# Side-chain swaps in a minibinder against a Lin1244/Lin1753-like N-terminal domain-containing protein

The target, a Lin1244/Lin1753-like N-terminal domain-containing protein, was represented by this sequence: MPTREETTAAQEPMAFFSHDSNASQDVKCQRLIHRRGYDGYGRWWRLCEYLAATKGHRIAFETEEDALILAGVLGFGQSGAFDEYMAIEDCKSFVEELLDIGLLERDPDGFLTNFRMLKNALYFGRQRANGRKGGRPRKNQKNNDSAGQEV

The starting design was an 86-residue minibinder: SSVPDGMLTNDEIAEVAAEEISDIIQYYPVLFGRKLTTKQKRAMIRAMVKDVALEYNGGKAEGGEPLTEEILQEIIDAALAEVDAQ

The site centred on a target helix bearing Phe115, Arg116, Leu118, Lys119 and Leu122, together with a neighbouring strand and loop bearing Asp107, Pro108 and Asp109. The binder's first helix lay across these elements and reached the target's N-terminal residues, while its second helix ran from target Pro108 towards Val27 and Lys28. All structures and binding outcomes described here were computed rather than measured. Each design was made from, and compared with, the best one so far, termed the reference.

## 1. Leucine 36 to alanine

Swapping leucine 36 to alanine produced a large decline in predicted binding. In the starting design, Leu36 sat in the loop between the binder's first two helices and rested against target Pro108. With alanine there, the binder could not be placed on the target with confidence. A methyl group was probably too short to cover the proline ring or support the loop, and leucine was retained.

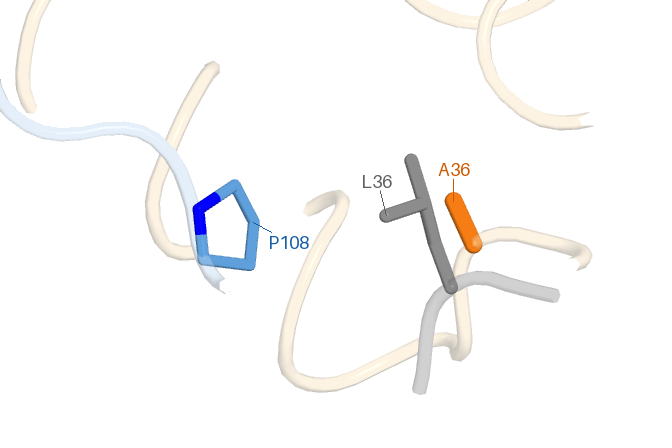
Binder leucine 36 (gray) to alanine (orange), with target Pro108 in blue. The close-ups each come from a single predicted structure, whose polar contacts are dashed; some don't hold up in repeat predictions, and the text doesn't count them.

## 2. Glutamine 26 to alanine

When glutamine 26 was changed to alanine, binding was expected to persist essentially unchanged. Neither side chain made a lasting contact with the target from this position in the first helix, so there was apparently little to lose. The starting design remained the reference.

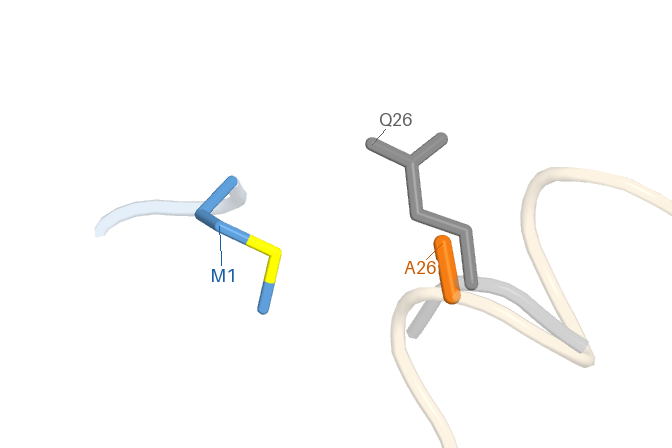
Binder glutamine 26 to alanine, with target Met1.

## 3. Valine 30 to alanine and methionine 44 to lysine

The affinity of the design combining valine 30 to alanine with methionine 44 to lysine was estimated to be far lower than that of the reference. Binder Val30 had touched target Pro2 and Thr7, and Met44, in the binder's second helix, had lain against target Pro108 and Phe115. The variant gave no reliable bound arrangement and was dropped. Placing a charge against two nonpolar rings is a plausible cause, although the effects of the two swaps could not be separated.

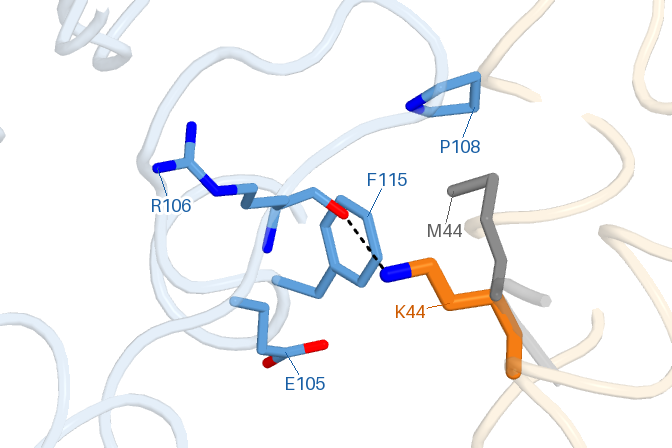
Binder methionine 44 to lysine, with target Glu105, Arg106, Pro108 and Phe115.

## 4. Glutamine 40 to serine

For the binder carrying glutamine 40 to serine, modelled association was favored over the reference. Both residues met target Pro108 from the second helix, and the gains appeared nearby: binder Tyr28 formed a hydrogen bond to the backbone of target Asp109, and binder Arg34 to that of target Pro108. The smaller side chain may have let the target loop settle closer. This design became the reference.

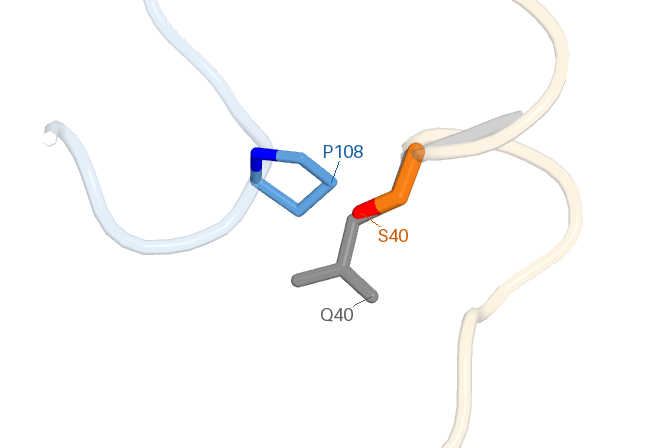
Binder glutamine 40 to serine, with target Pro108.

## 5. Tyrosine 28 to histidine

Introducing tyrosine 28 to histidine brought a steep fall in predicted binding. From the binder's first helix, Tyr28 had leaned on target Asp107 and Pro108 and formed hydrogen bonds with Arg58, Asp107 and Asp109. The histidine design yielded no trustworthy complex and was discarded. Its shorter, more polar ring presumably could not reproduce the reach and surface of tyrosine.

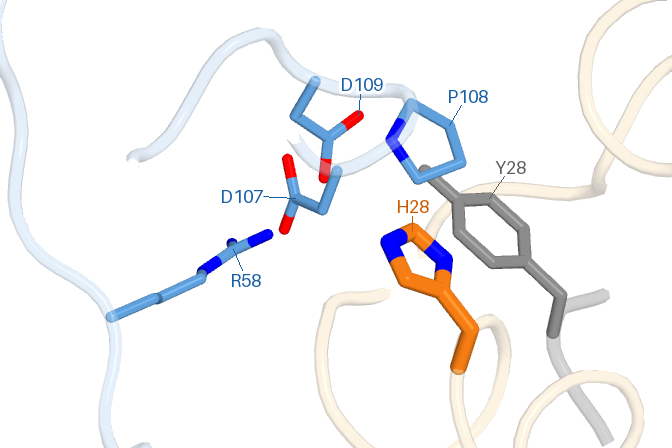
Binder tyrosine 28 to histidine, with target Arg58, Asp107, Pro108 and Asp109.

## 6. Serine 40 to phenylalanine

When serine 40 was changed to phenylalanine, binding was predicted to weaken greatly. The ring kept the contact with target Pro108 and added Asp107 and Phe115, but binder Ile21 lost target Phe115, and binder Tyr28 lost its hydrogen bonds to target Asp109. Serine, glutamine and phenylalanine thus fared progressively worse as size increased, suggesting that bulk here displaced more useful interactions. Ser40 was kept.

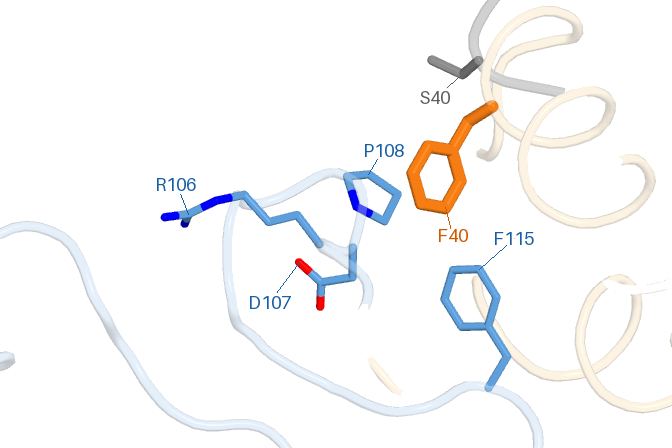
Binder serine 40 to phenylalanine, with target Arg106, Asp107, Pro108 and Phe115.

## 7. Glutamate 20 to tyrosine

The glutamate 20 to tyrosine design had an estimated affinity close to that of the reference. Glu20, in the binder's first helix, had formed salt bridges with target Arg116 and Lys119. Tyrosine lay against those same side chains, while binder Asp23 took up a salt bridge to Lys119 and binder Glu55 reached target Asn22. These gains may have offset the lost charge pairing, and the swap was not carried forward.

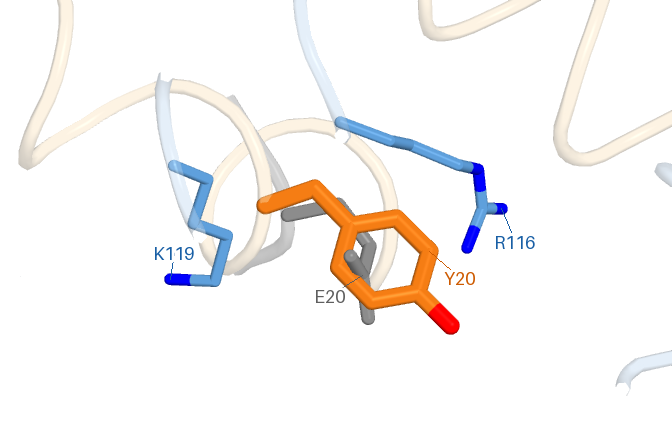
Binder glutamate 20 to tyrosine, with target Arg116 and Lys119.

## 8. Phenylalanine 32 to aspartate and arginine 34 to glutamate

With phenylalanine 32 to aspartate and arginine 34 to glutamate, computed association was strongly disfavored relative to the reference. Binder Phe32 had rested on target Arg58, and Arg34, in the adjoining binder loop, had engaged target Pro108 and formed a salt bridge with Asp109. No dependable placement emerged, and both swaps were dropped. Repulsion between the new carboxylates and the acidic target loop is a likely explanation, though the loss of the aromatic ring could also have contributed.

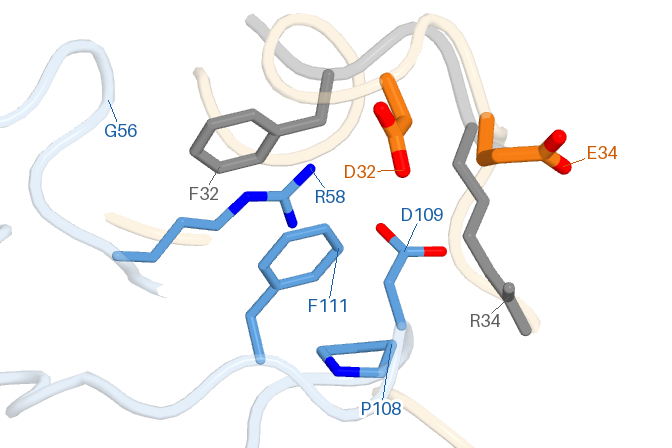
Binder phenylalanine 32 to aspartate and arginine 34 to glutamate, laid onto the earlier design's pose, with target Arg58, Pro108 and Asp109.

## 9. Valine 30 to asparagine

Swapping valine 30 to asparagine produced an improvement in predicted binding. In the current reference, Val30 no longer held a steady contact from its place late in the first helix. Asparagine touched target Pro2 and Thr7 and formed a hydrogen bond to the Pro2 backbone, while binder Ile24 gained contact with target Leu122. An amide can pair with exposed backbone as valine's side chain cannot, which probably suited the target's N-terminal segment. This design became the reference.

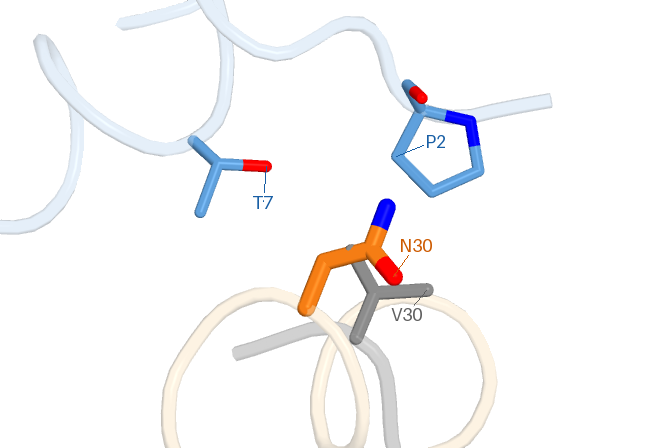
Binder valine 30 to asparagine, with target Pro2 and Thr7.

## 10. Isoleucine 21 to valine

When isoleucine 21 was changed to valine, binding was expected to stay about level. The shorter residue in the first helix no longer reached target Phe115, and binder Asp51 lost its salt bridge to target Arg116. Neither interaction therefore appeared decisive in this setting, and the reference was unchanged.

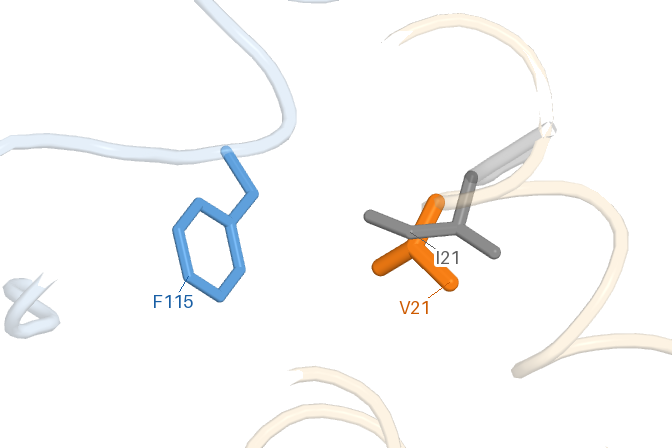
Binder isoleucine 21 to valine, with target Phe115.

## 11. Isoleucine 21 to leucine

The estimated affinity of the isoleucine 21 to leucine design was similar to that of the reference. Leucine preserved the contact with target Phe115, although binder Ala47 drew away from that ring and binder Glu55 from target Ala23 and Ser24. Position 21 seemed tolerant of different aliphatic shapes, and isoleucine stayed.

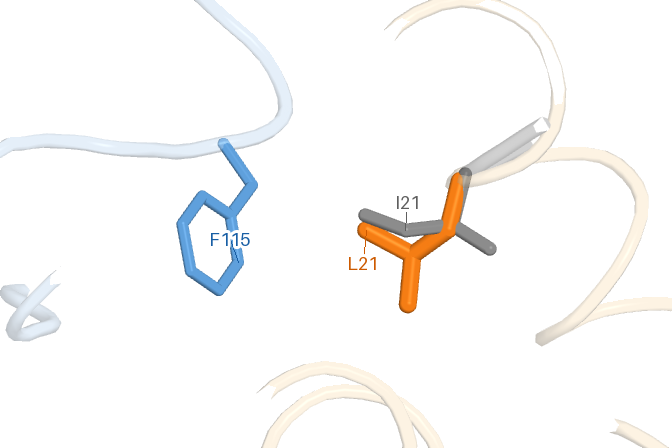
Binder isoleucine 21 to leucine, with target Phe115.

## 12. Leucine 54 to histidine

For the binder carrying leucine 54 to histidine, modelled association was disfavored relative to the reference. Leu54, in the binder's second helix, had covered target Val27 and Lys28, whereas histidine met only Lys28. The polar imidazole was probably a poor partner for the nonpolar valine, and the swap was set aside.

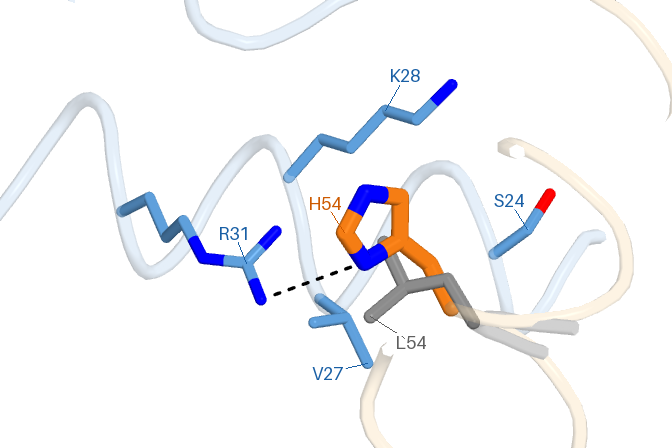
Binder leucine 54 to histidine, with target Ser24, Val27, Lys28 and Arg31.

## 13. Valine 3 to asparagine and phenylalanine 32 to leucine

Introducing valine 3 to asparagine with phenylalanine 32 to leucine brought a gain in predicted binding. Binder position 3, in a loop, had no persistent target contact before or after. At the end of the first helix, Phe32 had lain against target Arg58 and Leu118, whereas Leu32 met target Pro108, and the binder shifted on the site. Binder Asp23, Gln26 and Tyr27 gained contacts with target Pro2, Met1 and Ala10, respectively. In exchange, binder Glu20 gave up its salt bridge to target Arg116 and its close packing against Lys119, and binder Ile24 left target Leu122.

The smaller residue at position 32 may have allowed the helix to reseat, but neither swap was tested alone. Both were carried into the new reference.

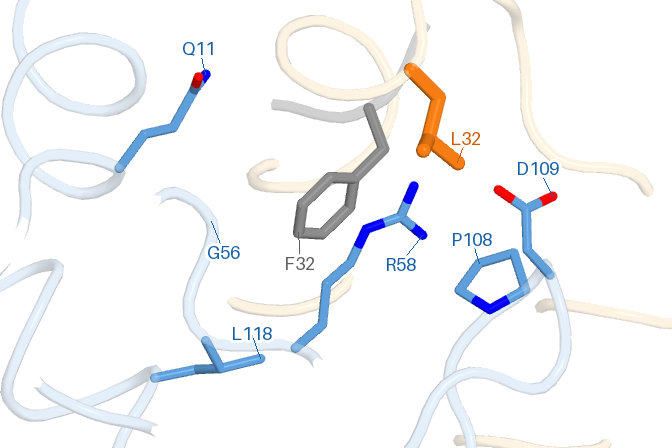
Binder phenylalanine 32 to leucine, with target residues including Arg58, Pro108 and Leu118.

## 14. Isoleucine 24 to leucine and tyrosine 28 to leucine

When isoleucine 24 to leucine and tyrosine 28 to leucine were applied together, binding was predicted to weaken. In the first helix, Leu24 kept isoleucine's contacts with target Phe115, Leu118 and Lys119. Binder Tyr28 had fitted against target Asp107, Pro108 and Leu118, but leucine only grazed the last two. Contacts also changed elsewhere: binder Tyr27, for example, gained target Thr7 but lost a hydrogen bond to the backbone of target Gly56. Loss of the broad ring at position 28 is the more evident explanation, though it was not isolated. Neither swap was kept.

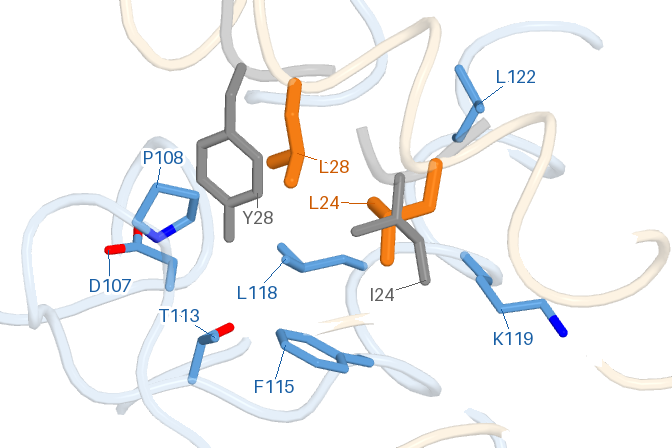
Binder isoleucine 24 to leucine and tyrosine 28 to leucine, with target Asp107, Pro108, Phe115, Leu118 and Lys119.

## 15. Tyrosine 28 to phenylalanine and lysine 60 to arginine

The design combining tyrosine 28 to phenylalanine with lysine 60 to arginine had a lower estimated affinity than the reference. Phenylalanine retained target Asp107, Pro108 and Leu118 and added Phe115, while binder loop position 60 stayed clear of the target. Binder Ile21 lost target Phe115, and binder Gln86 gained target Met1. These contacts do not readily explain the decline, particularly as Tyr28 made no steady hydrogen bond to the target in this reference. The pair was dropped.

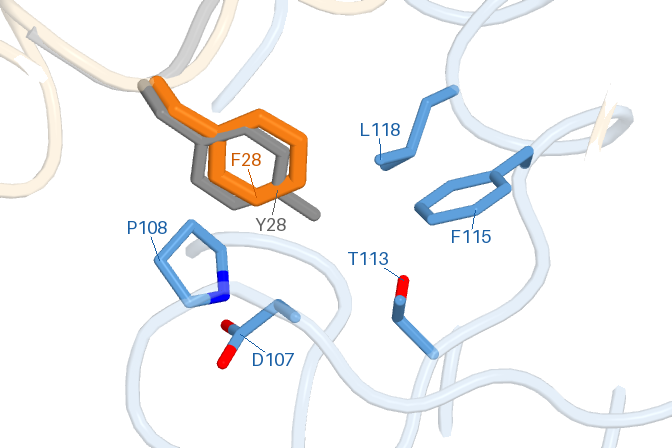
Binder tyrosine 28 to phenylalanine, with target Asp107, Pro108, Thr113, Phe115 and Leu118.

## 16. Leucine 54 to isoleucine

For the binder carrying leucine 54 to isoleucine, computed association was on par with the reference. Isoleucine held target Val27 and released Lys28, the reverse of what histidine had done. The comparison suggested that nonpolar contact with Val27 was the more valuable part of this position's role. Leucine remained in place.

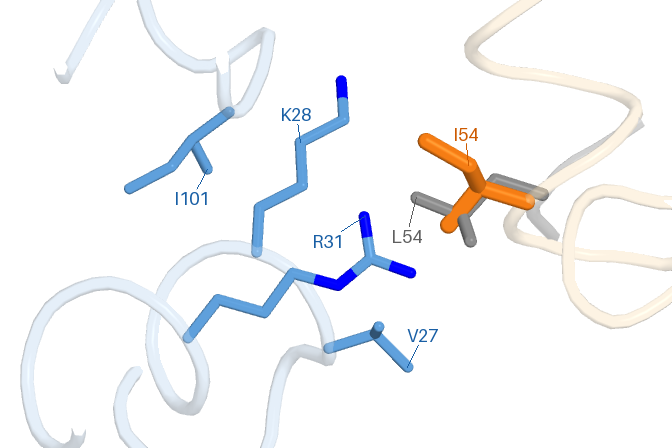
Binder leucine 54 to isoleucine, with target Val27, Lys28, Arg31 and Ile101.

## 17. Isoleucine 75 to methionine

Swapping isoleucine 75 to methionine produced no appreciable shift in predicted binding. The position lay in the binder's third helix, where neither residue engaged the target. One hydrophobic side chain apparently served as well as the other, and the reference stood.

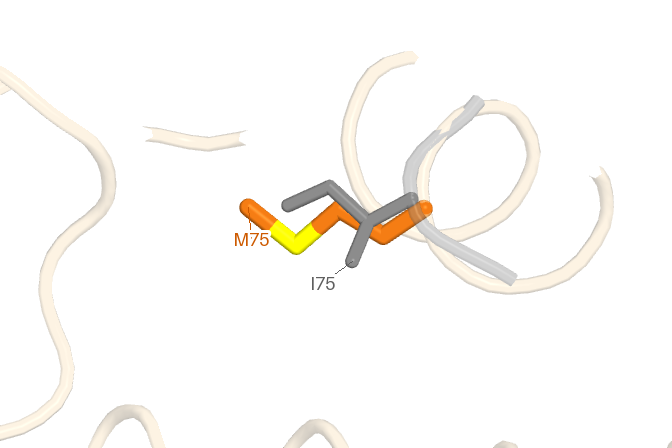
Binder isoleucine 75 to methionine, with no target residue near enough to be drawn.

## The resulting design and the preferences of the site

The best design overall was design 13, which was predicted to bind far better than the start and had a confidently modelled interface. It carried valine 3 to asparagine, valine 30 to asparagine, phenylalanine 32 to leucine and glutamine 40 to serine.

Its sequence was: SSNPDGMLTNDEIAEVAAEEISDIIQYYPNLLGRKLTTKSKRAMIRAMVKDVALEYNGGKAEGGEPLTEEILQEIIDAALAEVDAQ

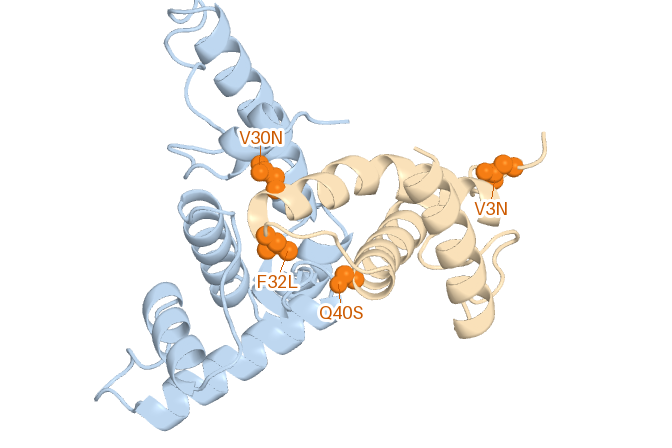
The whole final complex, with the target in pale blue, the binder in pale orange and the side chains that differ from the start as orange spheres.

The predictions favored a binder that surrounded target Pro108 and the adjacent Phe115 and Leu118 with largely nonpolar side chains, supplied here by Ile24, Tyr28, Leu32, Leu36 and Met44. Every design that replaced binder Tyr28 fared worse, although only histidine was tested alone. Beside this core, the models preferred a small residue at binder position 40 and an aliphatic one at 54, facing target Val27. They also favored an amide at binder position 30, which in the final complex formed hydrogen bonds with target Arg4, Thr7 and Thr8. Binder Tyr27 bridged the target's N-terminal helix and Leu122. Complementary charges completed the interface, pairing binder Arg34 with target Asp109, and binder Glu20, Asp51 and Glu55 with target Lys119, Lys28 and Arg116.

The predictions argued against bulk at binder position 40, truncation at 36 and histidine at 28 or 54. On the weaker evidence of paired swaps, they also disfavored lysine at 44 and acidic residues at 32 and 34. The swaps tried at 20, 21, 26 and 75 made little difference. Added contacts at one position were no guarantee of better predicted binding, and the favored side chains appeared to be those that also let their neighbours fit the target.